# A nanobody against a DUF5751 protein

The target was a DUF5751 domain-containing protein from Metallosphaera hakonensis.

Target sequence: MESLIVSANRIDRLILEQIKEELESTGISTITMTEIIHISLFAYNWSKNAFNASFIMEKLTNKLSNFPVSMIIVLFSPTMEYNGYYPECIKRDNIVLFSLGNIRKRYDGLNFIDEVRDRILDYTKKGDVCSNFP

Starting nanobody (VHH), numbered sequentially along the chain: EVQLVESGGGTVQPGGSLRLSCEVSGTGFEIDEMGWDRQAPGKQRELVATISSGGITEYADSVKGRFAISRDKDKNTVYLEMNNLKPEDTAVYYCDVYYWDLRSRRFGRSWGQGTQVTVSS

The predicted pose of the binder on its target:
Amino acid sequence: MESLIVSANRIDRLILEQIKEELESTGISTITMTEIIHISLFAYNWSKNAFNASFIMEKLTNKLSNFPVSMIIVLFSPTMEYNGYYPECIKRDNIVLFSLGNIRKRYDGLNFIDEVRDRILDYTKKGDVCSNFP
Amino acid sequence: EVQLVESGGGTVQPGGSLRLSCEVSGTGFEIDEMGWDRQAPGKQRELVATISSGGITEYADSVKGRFAISRDKDKNTVYLEMNNLKPEDTAVYYCDVYYWDLRSRRFGRSWGQGTQVTVSS
């Protein structure tokens, strides 16, 4: 089983390295890449104070639809909104998009990086913790 | 800490031109994208133009072909050349900066106090 962990825009690389390490400890071969796309301020929704998650997912699908891995985990450091709410993640096919900003809104843990890692591990084990993007 | 100072606003007749400037200062961040917003009386704030750190520009449909955004990488200064101005361009224009905070390792966003542009005969 192979996975790809990427970022849209800039990300704290410690997050990528910790997630890669955890996934590999469970037997999932993992490739990491940063800044595979750039989401401009024109995708920002002023009334929601967040980036448009639908726009991001469409760009991701266009860029990554043919990548030969079983799972693609995309990290987006800013906040995102989807249909009027702020999910921590949305998914389409084998692509899951996590908003670190949205996780921070609800985060009540000791270490932010650990909270992000745990949510991604939950996704890899349970598969149904993210909102579907049709 | 990010600080922004806009300048170059004023009053012009329709068809006139103005050049806005925004100087971004401070330490501990890297600029990811710079741009200009505007807000007219009674209207929602809208993004007018952006330029990424790599030089990619985008414009609102209402200003394409009339406005040009540019930046001076060495000075962290962004410019907006506004040509063929129309009464509907009357607004407060804000410099808008999206940056990577090197200490917290997260994005931040800031904008200035704004500069008034008035287009009237």

All structures and binding outcomes described here are computer predictions, with no measurement behind them.

## The CDR1 edge and CDR3

The first step combined D32E in CDR1 with Y59T in CDR2. D32 had only grazed the target's N9, R10 and H38, and Y59 the target's F42. The pair outperformed the starting design in silico and became the reference, the design to edit and compare against. E32 formed a salt bridge with target R10, while T59 stayed marginal. Glutamate's extra methylene plausibly brought the charge within reach, although the two replacements were not tested apart.

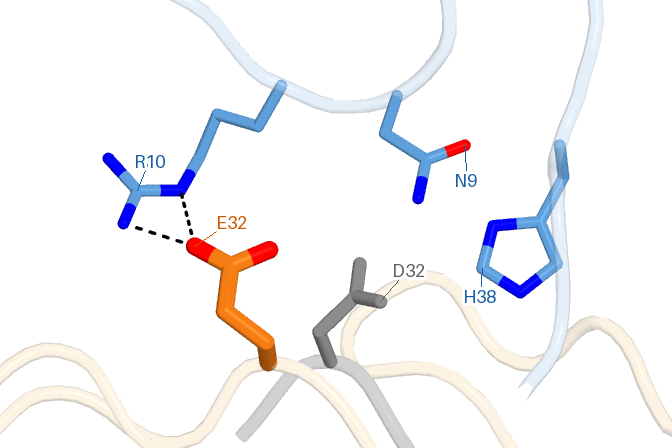
D32E beside target N9, R10 and H38, with the old side chain in gray, the new one in orange and target residues in blue. Dashes in these pictures mark polar contacts in a single prediction; only those that persist from model to model count as bonds in the text.

Step 2 made W100P in CDR3, where the tryptophan had light contact with target R10 in the reference. Computed binding fell sharply. The nanobody shifted, bringing P100 against target S77 and P78 and its L102 against target I15, S77 and L100. Meanwhile, binder E33 lost its hydrogen bond to the backbone of target L41. Proline probably reshaped the loop at a cost the new contacts could not repay.

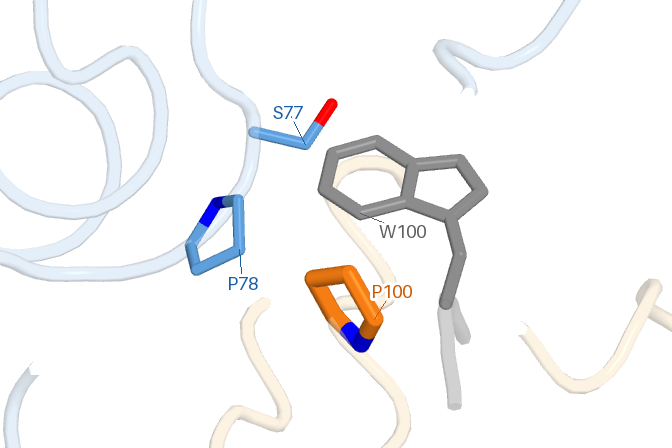
W100P with target S77 and P78, the old binder overlaid on the new pose.

Step 3 paired E33D with F107K. In CDR1, E33 had hydrogen-bonded to target H38 and the L41 backbone and lain against S40 and L41; in CDR3, F107 had rested on target S77 and P78. The predicted effect was strongly negative. D33 kept the H38 bond and L41 contact but lost the backbone bond and S40, and K107 moved to target R10. Shorter reach, lost ring packing and adjacent positive charges could all have contributed.

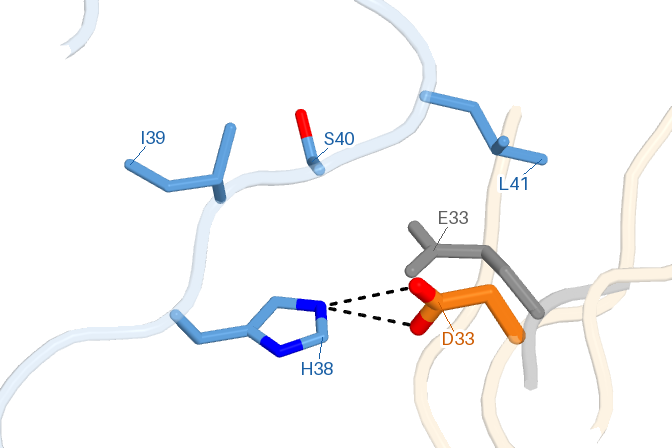
E33D with target H38, I39, S40 and L41.

## Around target L41 and F42

In step 4, T50W in CDR2 accompanied D96M at the base of CDR3. T50 had sat against target L41 and F42, whereas D96 just brushed L41 and W46. This variant underperformed badly in silico, and no reliable binding arrangement emerged. An indole may have been too large for the threonine's space, but the methionine's part could not be separated.

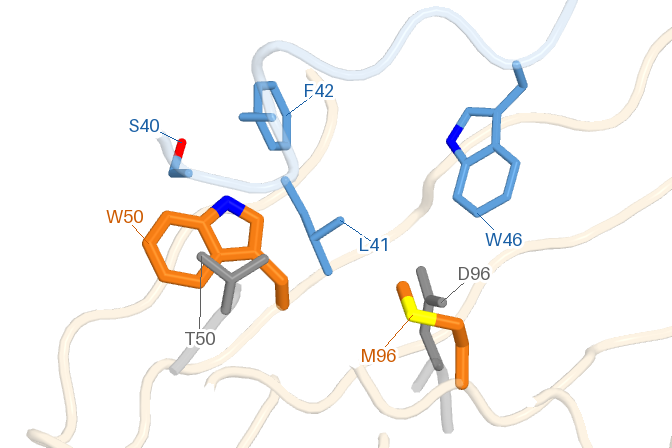
T50W and D96M with target S40, L41, F42 and W46.

E32S and Y98V made up step 5. E32 had paired with target R10, and Y98 in CDR3 had covered target L41 and F51. Computed binding went down steeply, leaving the placement of the nanobody uncertain. Serine lacks the charge and valine the broad aromatic face, so two supports may have gone at once.

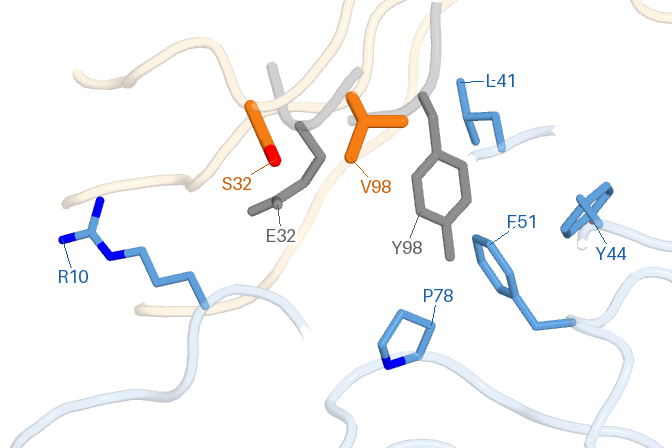
Y98V and E32S with target R10, L41, Y44, F51 and P78.

## CDR3 and the regions it faced

Step 6 introduced E32L and R106Y. Besides E32's bridge to target R10, this involved R106 in CDR3, which had lain against the like-charged target R104 while forming a salt bridge with target D108. The predicted effect was large and negative. L32 hardly reached R10, and Y106 found no stable partner. Both salt bridges had apparently been given up for nothing in return.

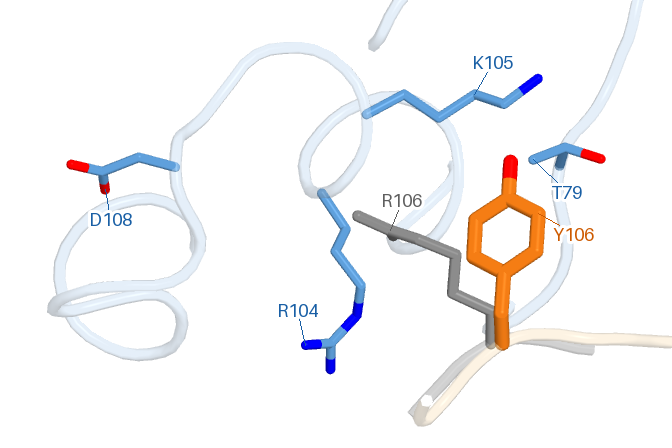
R106Y with target T79, R104, K105 and D108.

D96N alone formed step 7, at a residue that only skimmed target L41 and W46. The variant underperformed the reference in silico. N96 retained a faint contact with L41, a difference too small to explain the result. The aspartate may have mattered to the nanobody's own structure or charge.

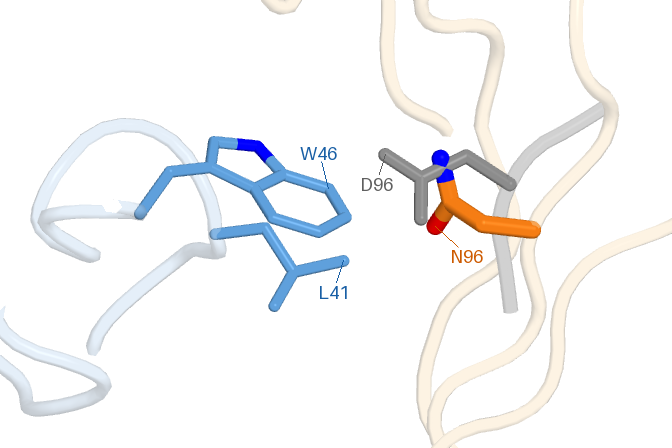
D96N with target L41 and W46.

Step 8 joined E30I in CDR1 to R109F in CDR3. E30 had made another salt bridge to target R10, and R109 had lain along target Y44 and W46. Computed binding dropped markedly. I30 scarcely met R10, whereas F109 kept both aromatic neighbors and added target L41. The lost bridge was a plausible cause, though phenylalanine could also have been a poor substitute despite its contacts.

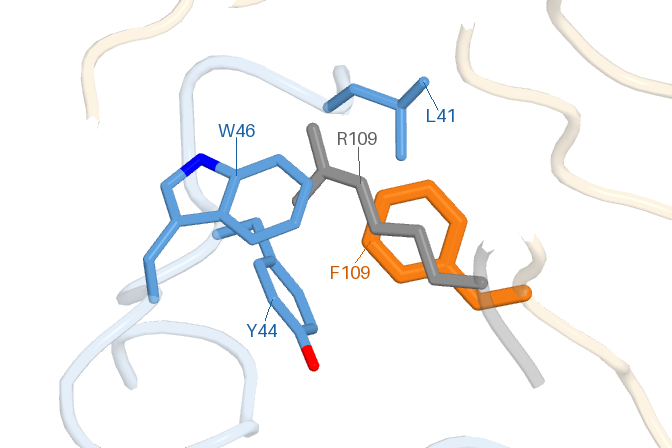
R109F with target L41, Y44 and W46.

Step 9 brought E33R and R105L. E33 had bonded to target H38 and the L41 backbone, while R105 in CDR3 had no persistent partner in the reference. In silico, the pair underperformed by a wide margin, and the complex could not be modelled with confidence. Suspicion fell mainly on position 33, since arginine's side chain cannot accept hydrogen bonds as a carboxylate does.

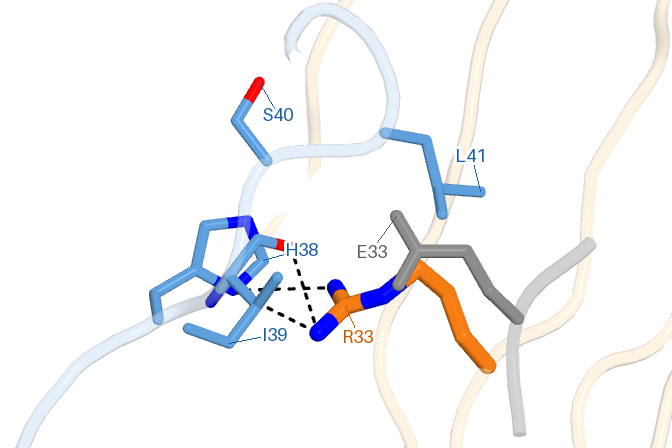
E33R with target H38, I39, S40 and L41.

Step 10 tested R106F by itself, replacing the arginine that lay by target R104 and D108. The predicted effect was negative. F106 reached target L100, G101, R104 and F112, but the D108 bridge disappeared, as did contacts of binder E33 with target S40 and binder S52 with target H38. The ring found a largely nonpolar patch, yet evidently gained too little there to offset the losses.

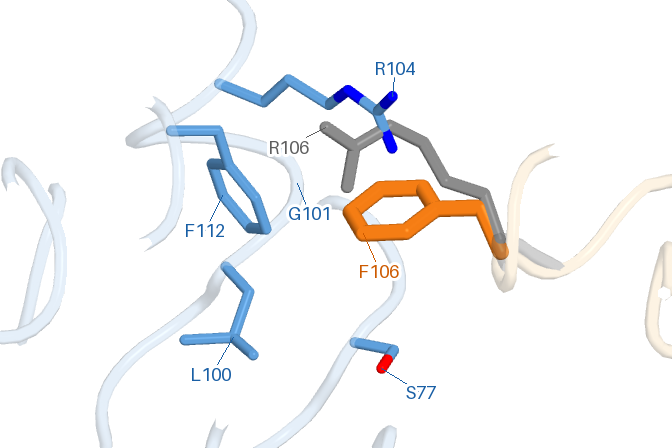
R106F with target S77, L100, G101, R104 and F112, the old binder overlaid on the new pose.

In step 11, F107P replaced the ring resting on target S77 and P78. Computed binding went up, and this design became the reference. P107 kept both contacts. Framework D37 gained target W46, while binder E33, S52 and Y98 lost target S40, H38 and F51, respectively. These exchanges did not obviously explain the gain; proline may have held this part of CDR3 in a favorable shape.

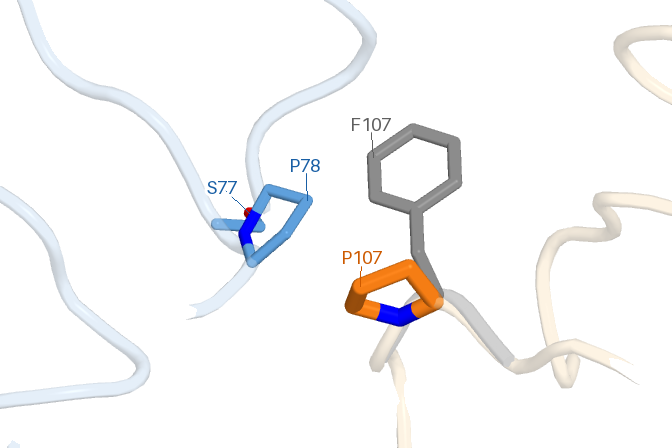
F107P with target S77 and P78, the old binder overlaid on the new pose.

## The target segment from S40 to W46

Step 12 combined E33F with R109Q. E33 had touched target L41 and bonded to its backbone, and R109 had stretched across target L41, Y44 and W46. The variant heavily underperformed in silico, with no dependable pose. Phenylalanine could not supply the side-chain hydrogen bond, and glutamine offered less reach and no charge toward the aromatic rings; either might have been responsible.

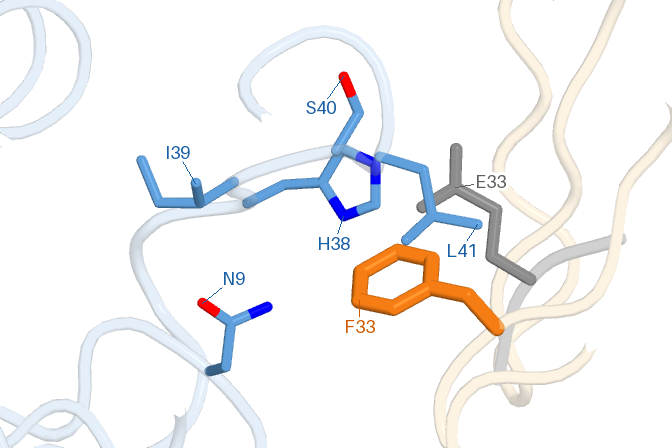
E33F with target N9, H38, I39, S40 and L41.

Step 13 made E58Y and R109K. In CDR2, E58 had hydrogen-bonded to target S40 and leaned on F42; R109 had spanned target L41, Y44 and W46. The predicted effect was severely negative, and the model settled on no trustworthy complex. Tyrosine may have crowded the S40 site, while lysine kept the charge but lacked the flat guanidinium group that stacks well on rings.

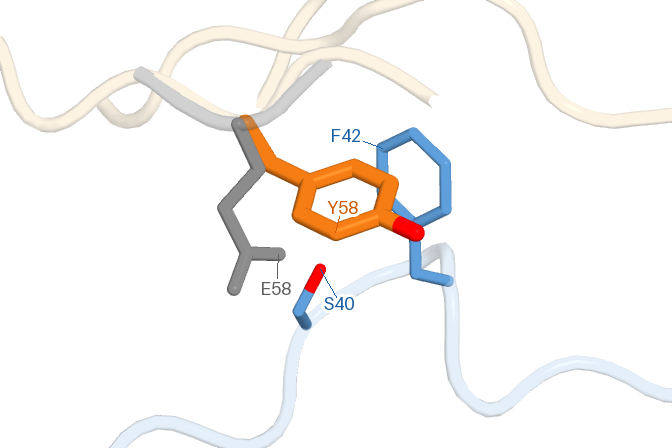
E58Y with target S40 and F42, the variant overlaid on the earlier design's pose.

## CDR3 near target R104 and Y44

T59L and R106W came together in step 14. T59 had been at the fringe of target F42, and R106 beside target R104 and D108. The combination outperformed the reference in silico and took its place. L59 remained peripheral, but W106 spread over target S77, L100, G101, R104 and F112. Its indole probably covered enough surface to repay the lost D108 bridge while removing a like-charge pairing. Phenylalanine, in step 10, had been smaller and had also lacked the neighboring P107.

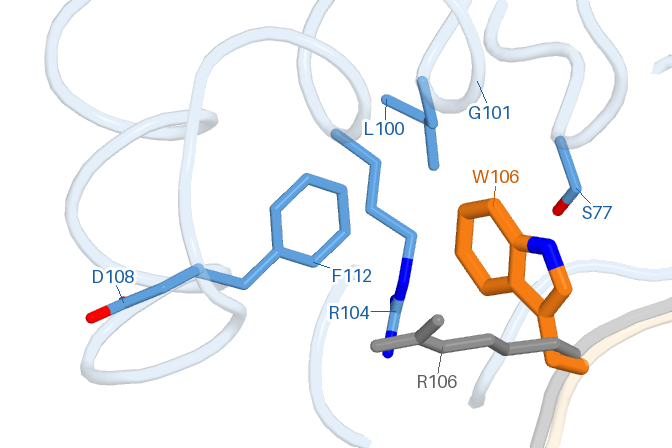
R106W with target S77, L100, G101, R104, D108 and F112.

Step 15 coupled Y98L with R109S. Y98 had contacted target L41 and P78, and R109 target L41 and Y44. Computed binding declined. L98 kept L41 and exchanged P78 for F51, S109 had no lasting contact, and binder W106 slipped off target G101. The smaller side chains likely left this face less well filled.

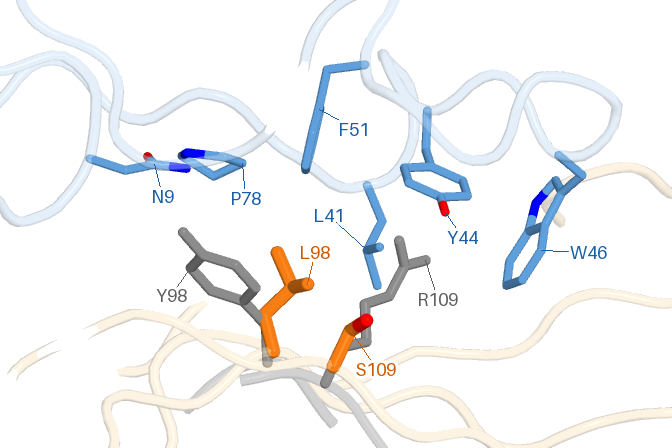
Y98L and R109S with target N9, L41, Y44, W46, F51 and P78.

In step 16, E58D accompanied W106R. E58 had engaged target S40 and F42, and W106 the patch from target S77 to F112. The design underperformed in silico. D58 still touched F42 but lost the S40 hydrogen bond, presumably through shorter reach. R106 met only the like-charged target R104, so both positions had surrendered contacts.

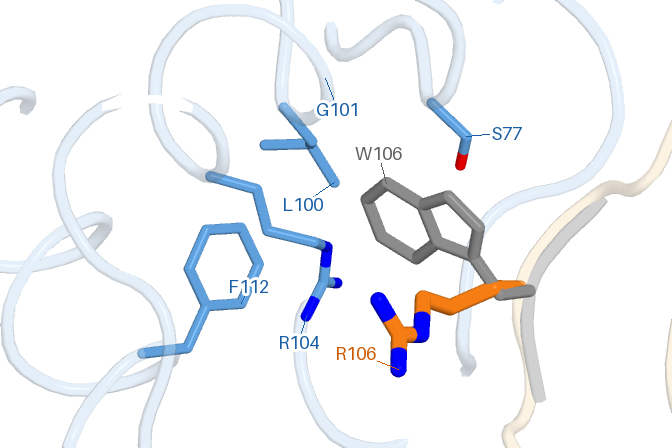
W106R with target S77, L100, G101, R104 and F112.

Step 17 paired W106R with R109K, changing the tryptophan on the target's L100 and F112 patch and the arginine on target L41 and Y44. Computed binding went far down. R106 lay against target R104 and bridged to D108, while K109 kept the same neighbors as the arginine. Lost indole packing was one likely cost, and lysine may have made poorer use of its contacts.

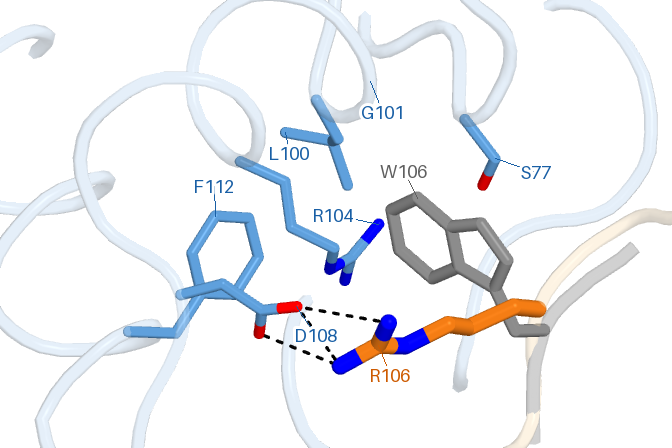
W106R with target S77, L100, G101, R104, D108 and F112.

Step 18 made W106R alone, removing the indole from target S77, L100, G101, R104 and F112. The predicted effect was negative. R106 regained the D108 bridge but again sat close to target R104. This isolated tryptophan's advantage over arginine and suggested that R109K had deepened the loss in step 17.

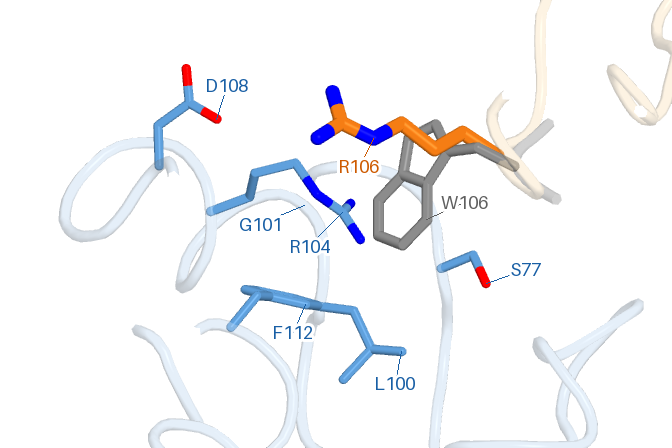
W106R with target S77, L100, G101, R104, D108 and F112.

## The whole interface

The best design was the reference from step 14, carrying D32E, Y59L, R106W and F107P relative to the start. It far outperformed the starting nanobody in silico, and its interface was predicted with confidence.

Final sequence: EVQLVESGGGTVQPGGSLRLSCEVSGTGFEIEEMGWDRQAPGKQRELVATISSGGITELADSVKGRFAISRDKDKNTVYLEMNNLKPEDTAVYYCDVYYWDLRSRWPGRSWGQGTQVTVSS

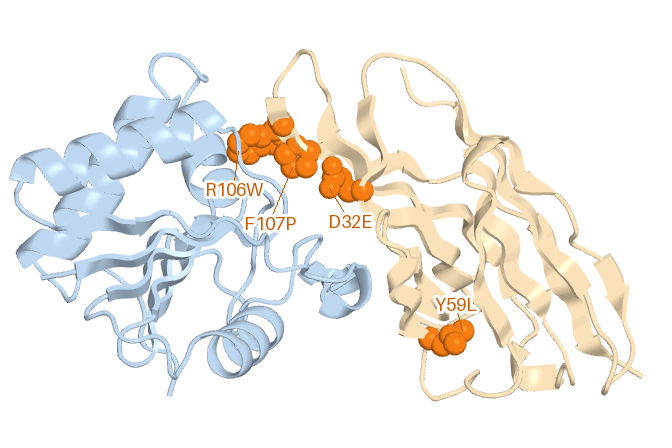
The final complex, with the target in pale blue, the binder in pale orange and side chains that differ from the start as orange spheres.

The predictions favored a binder that met the target's nonpolar L41, F42 and W46 with close packing and surrounded them with well-placed polar groups. Binder L47, T50 and Y98 covered L41, the first two also met F42, and framework residues including D37 and W111 lay against W46. Glutamates at binder positions 30 and 32 paired with target R10, while those at 33 and 58 reached the L41 backbone and S40. In CDR3, the preferred set was aspartate at 96, tryptophan at 100 by target R10 to D12, tryptophan at 106 on the L100 and F112 patch, proline at 107 by target S77, and arginine at 109 along target Y44.

The predictions argued against proline at binder position 100, asparagine at 96, and arginine or phenylalanine at 106. They also disfavored shortening the glutamates or removing their charge, adding bulk at 50, shrinking Y98 and replacing R109, although that evidence came from paired replacements and was less certain for any one position.